The target is the DUF4168 domain-containing protein from Marivirga.

Target sequence: MKRIVRQGMLALAAIVLLNSTAVMAQDSEVTDKDLYNFALIMQVIEQMKAEVSPAIQAIIEAQEGFDTNRYSELKSAGDDEAKLRALGANDFEVEFMALIIKEKNEKTDAMKEVLNTTVKALLGAQKYKLIKSTLSVDPDMKAKYQEITERIAPADTGA

Starting minibinder sequence: MIEFFLKLFEAFLKYGNYPFFKGIFKVIYKHIKAFPEFYSDEEIEFFKKLFKAVQNDDDDDDDE

Predicted complex (target, then binder):
Amino acid sequence: MKRIVRQGMLALAAIVLLNSTAVMAQDSEVTDKDLYNFALIMQVIEQMKAEVSPAIQAIIEAQEGFDTNRYSELKSAGDDEAKLRALGANDFEVEFMALIIKEKNEKTDAMKEVLNTTVKALLGAQKYKLIKSTLSVDPDMKAKYQEITERIAPADTGA
Amino acid sequence: MIEFFLKLFEAFLKYGNYPFFKGIFKVIYKHIKAFPEFYSDEEIEFFKKLFKAVQNDDDDDDDE
């Protein structure tokens, strides 16, 4: 009885050890094109992000009889009519909150779809995650990434 | 890269009420100008067709 348990544990340990010692640069080498493709995707997403909040705020501020203070008072209810009416919302405000939430959801969904599909098209999930994690710790890759972004927008980088 | 442009154009068609897709295509155009070595002539011409389609959709009123 005891020999079978030991034999199973030794086999598991050997498998783990072999996998650990076989750790190598697995298709993990980031080419200049891979880093360029990552930069392209990130700048597309940043463009989308930069336009979302101003667009929503513009919708709020353009509506006569509504403003960001009123939005903040109703925000916890989202587009839930019963909760909105419990907060004192009128018919117009219920409809307007539904519009705002719809607009936010559509823009957020568009960003998620663009991110996922463009990562799949240009890098694959594995390479994307590798670049993302490496940029957090590798100063040489950070410097290369910065050079790419500066080459696209040299005037705005404080030069 | 053709697939990347197609996926962006598909997202534009699905979410096309948002002017930020013109901004996205402008970003891509800046990348093409800055890094032409990563694009073929075929990819650039395909992008230009899609970019034109994005601009015309915003300006389309009754011209057909």

All structures and binding outcomes here are computed predictions, not measurements.

Q: How does Tyr39→Phe, in a binder loop, compare with the starting design?

A: It is a poorer predicted binder, so the starting design remains the running best. Phe still rests against target Tyr36 but lacks the hydroxyl that hydrogen-bonds to it. That loss may matter in this particular design.

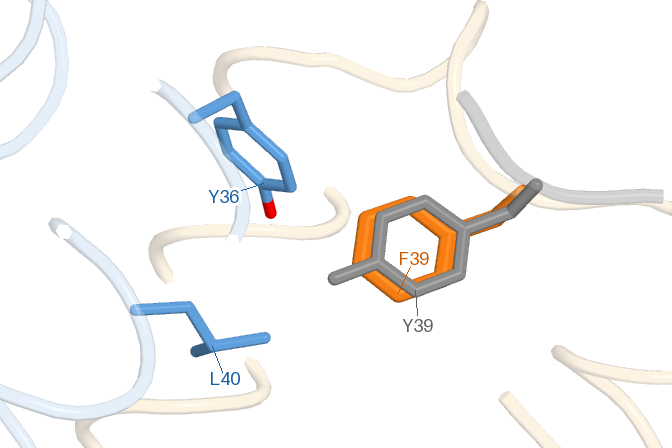
Tyr39→Phe beside target Tyr36 and Leu40, with the old side chain gray, the new one orange and target residues blue. These views use one predicted model apiece and draw its polar contacts as dashes; a bond that most other predictions lack is treated as absent in the text.

Q: What does Phe38→Tyr do in the same loop?

A: It gives a better predicted binder, which becomes the running best. The ring keeps target Lys33 and Tyr36 and lets go of Asp32. A hydroxyl may suit these polar surroundings, though no new hydrogen bond appears.

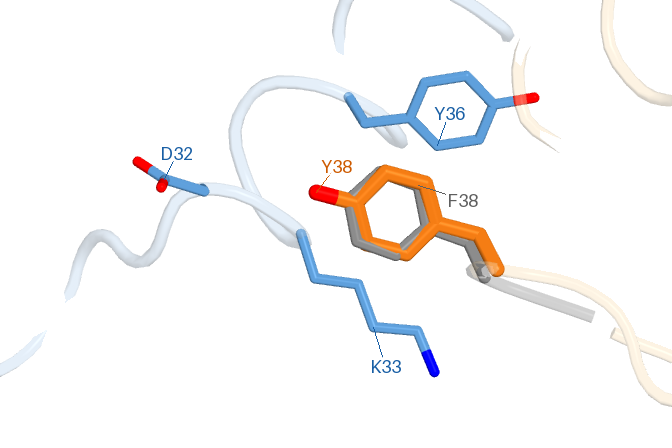
Phe38→Tyr with target Asp32, Lys33 and Tyr36.

Q: What about Phe4→Ile, in the binder's first helix?

A: This candidate is a far poorer predicted binder and is dropped. Phe lies across target Leu40, Thr118 and Leu122, whereas Ile reaches only Leu122. Binder Met1 also loses both leucines, and binder Ile28 loses target Val44. The ring seems to help seat its neighbours.

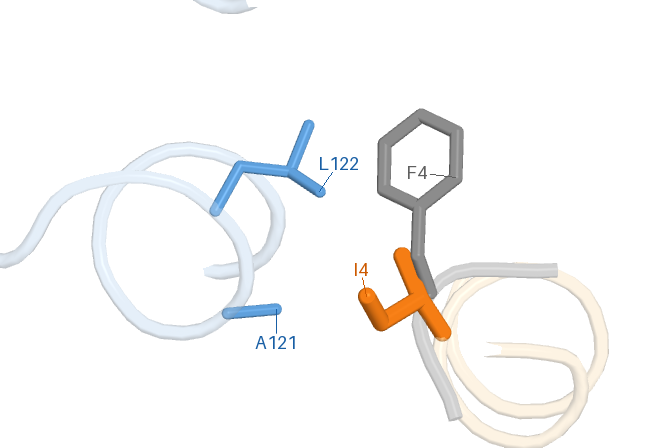
Phe4→Ile with target Ala121 and Leu122, the old binder laid onto the new pose.

Q: How does the binder fare with Lys14→His/Ala34→Asp/Tyr38→Leu?

A: It becomes a far poorer predicted binder, so the running best stands. In that design, Lys14 forms a salt bridge with target Glu113, the Ala34 backbone hydrogen-bonds to target Arg151, and Tyr38 meets target Lys33 and Tyr36. The candidate cannot be placed reliably, leaving its contacts unknown and no single change to blame.

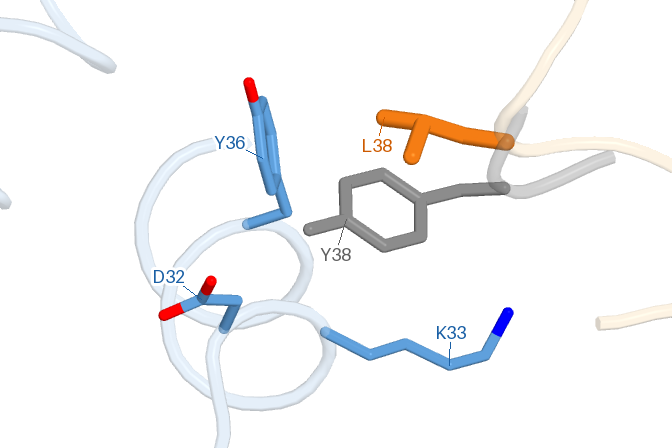
Tyr38→Leu with target Asp32, Lys33 and Tyr36.

Q: What follows from Tyr39→Trp?

A: A far poorer predicted binder results, and Tyr stays. Trp still hydrogen-bonds to target Tyr36 and even reaches target Leu40, but binder Ile28 parts from target Val44. The larger ring may disturb how the second helix sits. A hydrogen bond alone is evidently not enough here.

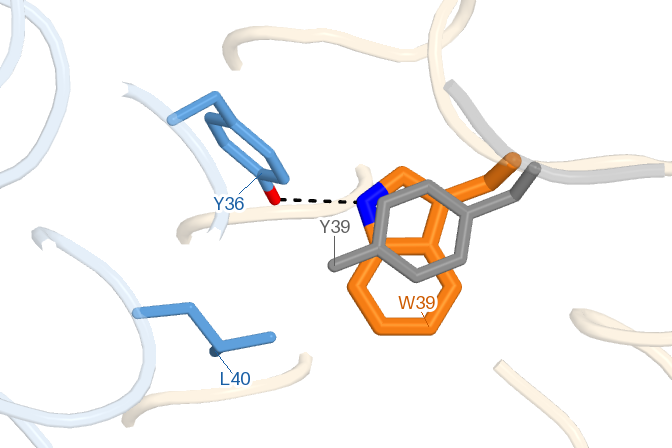
Tyr39→Trp with target Tyr36 and Leu40.

Q: What is the effect of Val27→Arg/Ala34→Gln/Glu37→Tyr, in the second helix and the loop after it?

A: The candidate is a much poorer predicted binder and is set aside. In the running best, Val27 sits against target Gln43 and Gln47, while the Ala34 backbone and the Glu37 side chain both engage target Arg151. Tyr cannot replace Glu's salt bridge, but the new binding arrangement is too uncertain to separate the changes.

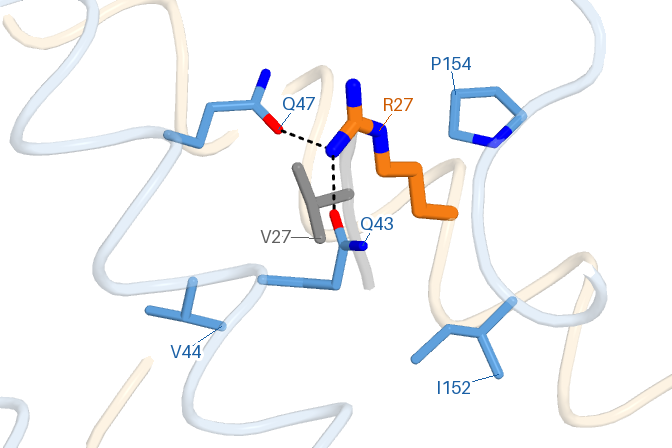
Val27→Arg with target Gln43, Val44, Gln47, Ile152 and Pro154.

Q: Where does Asn17→Asp/Gly23→Ala/Ile24→Ala, in the second helix and the loop before it, leave the design?

A: It is now a better predicted binder, and all three changes enter the running best. Asp17 forms a salt bridge with target Lys107, which Asn only grazed. Ala23 meets target Glu51, where Gly merely brushed Gln47, and Ala24 keeps target Met48 but gives up Val44.

Elsewhere, binder Phe20 gains target Met111, and binder Phe21 gains target Ala110 and Val114, while binder Leu8 and Ala34 lose target Thr118 and Ile152, respectively. Charge pairing, alanine's preference for helices and a resettled interface could each help, and none is tested alone.

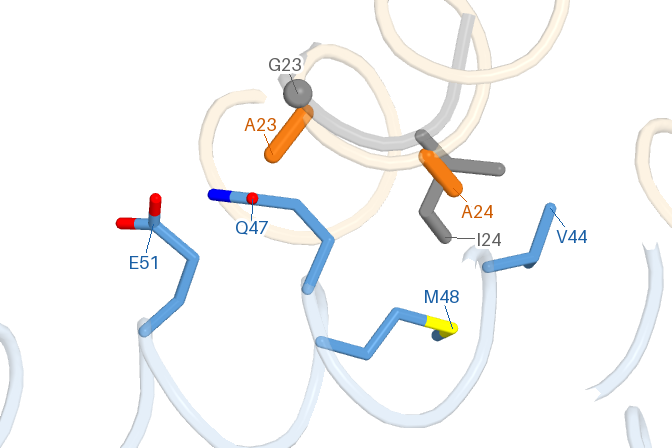
Ile24→Ala/Gly23→Ala with target Val44, Gln47, Met48 and Glu51.

Q: How does Phe4→Trp compare?

A: It makes a poorer predicted binder and is not kept. Trp retains Phe's partners and adds target Ala121, and binder Ala11, Phe20 and Ile28 gain contacts too. However, binder Met1 loses target Leu40, binder Glu3 loses target Ala121, and binder Lys14 sits less closely against target Glu113. The bulkier ring probably shifts the first helix.

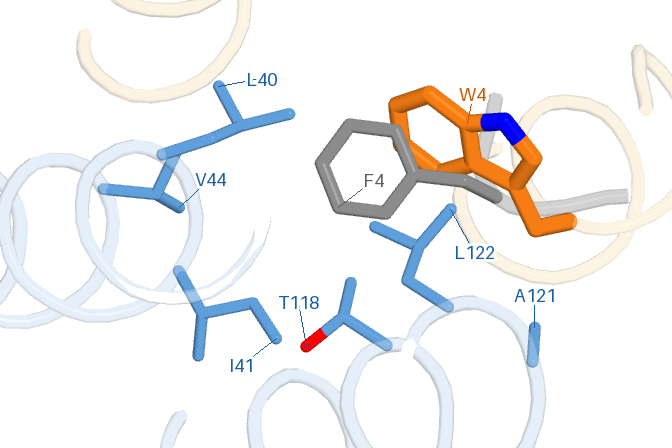
Phe4→Trp with target Leu40, Thr118, Ala121 and Leu122.

Q: What happens with Ala34→Glu, at the end of the second helix?

A: The design turns into a poorer predicted binder, so Ala stays. The backbone hydrogen bond to target Arg151 persists, and the new acid forms no salt bridge with that arginine. The contacts do not explain the decline.

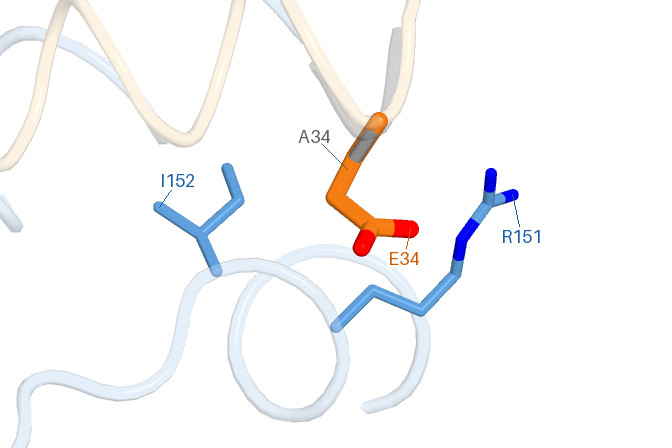
Ala34→Glu with target Arg151 and Ile152.

Q: How does Asp17→Pro/Phe20→Tyr/Lys30→Leu perform?

A: This candidate is a poorer predicted binder and is discarded. Pro17 forfeits the salt bridge to target Lys107. Tyr20 trades target Val52 and Met111 for Ala110, and Leu30 only skims target Ile152 and Pro154, where Lys lay against Asp156. Binder Ala23 gains target Gln47, but binder Phe21 loses target Ala110 and Val114. Lost charge pairing and looser nonpolar contact are both plausible causes.

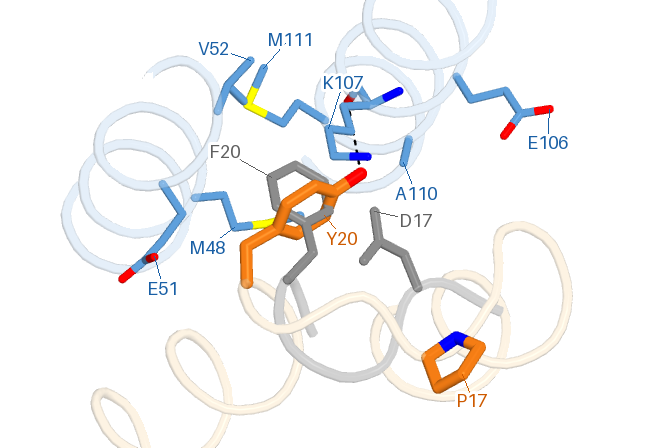
Phe20→Tyr/Asp17→Pro with target Met48, Glu51, Val52, Lys107, Ala110 and Met111.

Q: What does Lys7→Glu, a charge reversal in the first helix, do?

A: It yields a comparable predicted binder, and the running best keeps Lys. Either side chain leans on target Thr117. That partner is uncharged, which may be why the sign matters little.

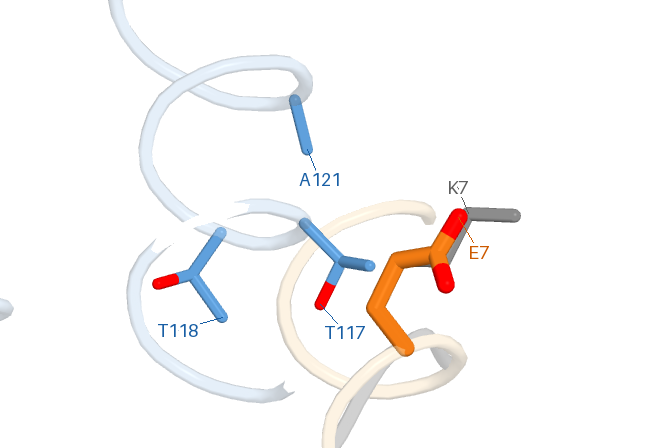
Lys7→Glu with target Thr117, Thr118 and Ala121.

Q: And Glu3→Ile, a turn earlier in that helix?

A: As a predicted binder it is about the same, so Glu stays. Both residues touch target Ala121, and the hydrophobic replacement finds no further partner.

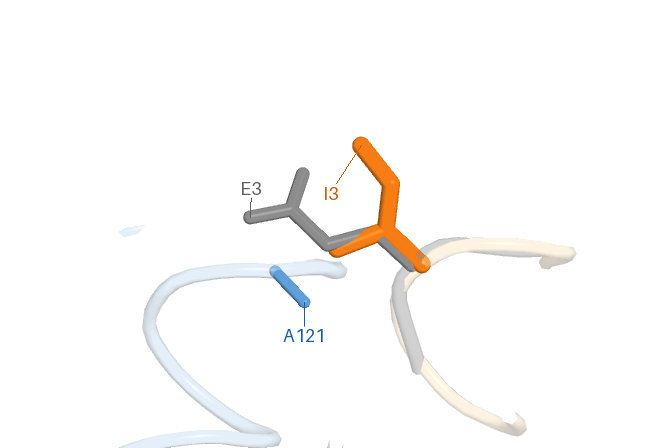
Glu3→Ile with target Ala121.

Q: What comes of Ala11→Arg, also in the first helix?

A: The result is a poorer predicted binder, which is not carried forward. Ala only just reaches target Val114, while Arg presses against it and forms a salt bridge with target Glu113. Yet binder Lys14 loses its snug contact with Glu113, and binder Phe20 loses target Val52. Arg may be competing for an acid that already has a partner.

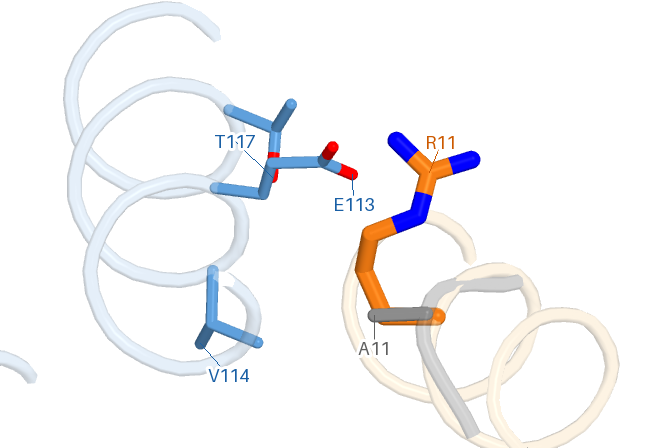
Ala11→Arg with target Glu113, Val114 and Thr117.

Q: How does Phe4→Val fare?

A: Val makes a poorer predicted binder, and Phe remains. Like Ile, it holds target Leu122 but misses Leu40 and Thr118. Binder Phe20 picks up target Ala110, while binder Met1 and Glu3 lose target Leu40 and Ala121, respectively. A short, branched side chain apparently cannot span this patch.

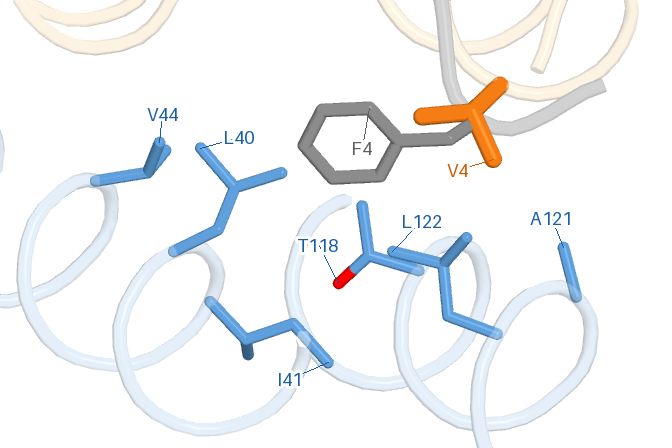
Phe4→Val with target Leu40, Thr118, Ala121 and Leu122.

Q: What does Phe35→Tyr do in the loop after the second helix?

A: It produces a far poorer predicted binder and is rejected. The ring keeps target Tyr36, Arg151 and Ile152 but loses Ile148, and the salt bridge between binder Glu37 and target Arg151 breaks. Unlike position 38, this site seems to have no room for a hydroxyl at its nonpolar end.

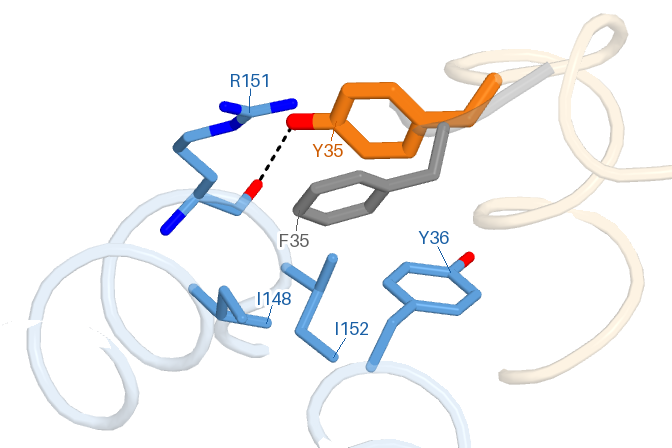
Phe35→Tyr with target Tyr36, Ile148, Arg151 and Ile152.

Q: What is the outcome of Phe4→His?

A: The candidate is a much poorer predicted binder, leaving the running best unchanged. His touches target Ala121 in place of Leu40, Thr118 and Leu122. Binder Met1 and Glu3 also lose their partners, although binder Ala34 regains target Ile152. A smaller, polar ring probably suits the target's leucines badly.

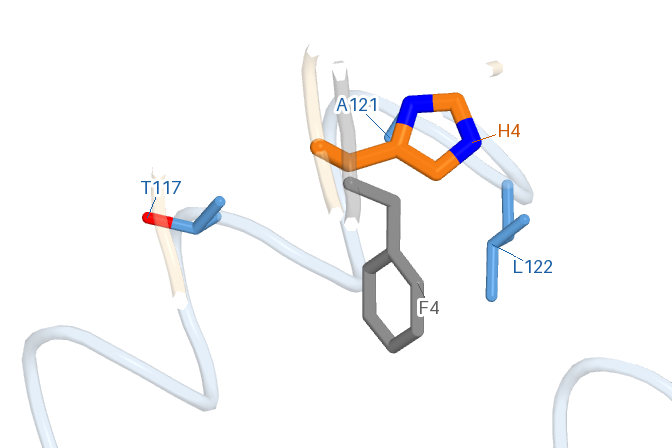
Phe4→His with target Thr117, Ala121 and Leu122, the old binder laid onto the new pose.

Q: What about Phe20→Leu, early in the second helix?

A: With Leu the design is a better predicted binder and takes over as the running best. Leu keeps target Met48, Lys107 and Met111 while releasing Glu51 and Val52. It may nestle between the methionines more easily than a rigid ring, though the contacts alone do not show why it is favored.

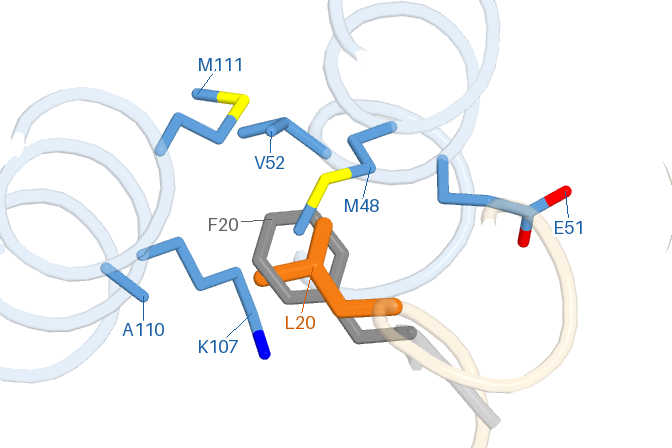
Phe20→Leu with target Met48, Glu51, Val52, Lys107 and Met111.

Q: How does Tyr39→Phe compare on this running best?

A: Here it is roughly as good a predicted binder, and Tyr is retained. Again the ring stays on target Tyr36 and the hydrogen bond disappears. The same change cost something in the starting design, so the hydroxyl's value appears to depend on the rest of the binder.

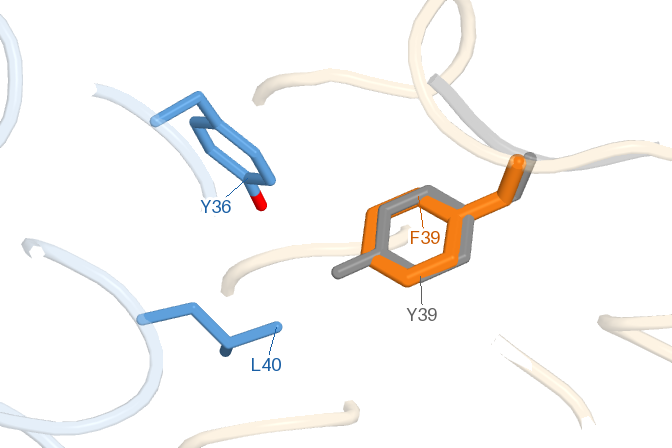
Tyr39→Phe with target Tyr36 and Leu40.

The best design overall carries Asn17→Asp/Phe20→Leu/Gly23→Ala/Ile24→Ala/Phe38→Tyr. It is a far better predicted binder than the starting design, and its interface is modelled with confidence.

Final sequence: MIEFFLKLFEAFLKYGDYPLFKAAFKVIYKHIKAFPEYYSDEEIEFFKKLFKAVQNDDDDDDDE

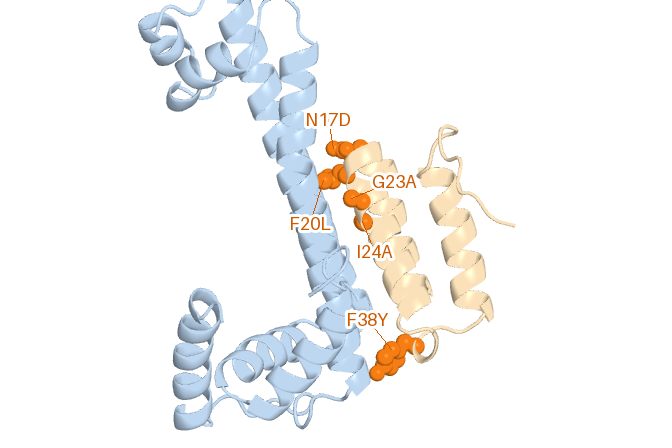
The whole final complex, with the target pale blue, the binder pale orange and side chains that differ from the start as orange spheres.

The predictions favor a binder with closely fitted nonpolar side chains against the target's helices. Binder position 4 does best with Phe, covering target Leu40, Thr118 and Leu122 alongside binder Met1. Position 35 prefers Phe to Tyr against target Ile148 and Ile152. Around target Met48, the favored design has Leu20, Phe21 and Ala24, though only Leu20 is tested alone.

Polar contacts accompany these patches. Binder Lys14 and Tyr15 engage target Glu113, binder Asp17 pairs with target Lys107, and binder Glu37 and the Ala34 backbone hold target Arg151, although their separate contributions are not isolated. Target Tyr36 is surrounded by binder His31, Phe35, Tyr38 and Tyr39. Tyr is favored over Phe at 38, while either serves at 39 in the final design. Binder positions 3 and 7 tolerate the replacements tried.

The predictions argue against smaller, polar or bulkier replacements for binder Phe4, and against Arg at 11, Glu at 34, Tyr at 35 and Trp at 39. They favor side chains that fit without displacing their neighbours, even over ones that make new contacts.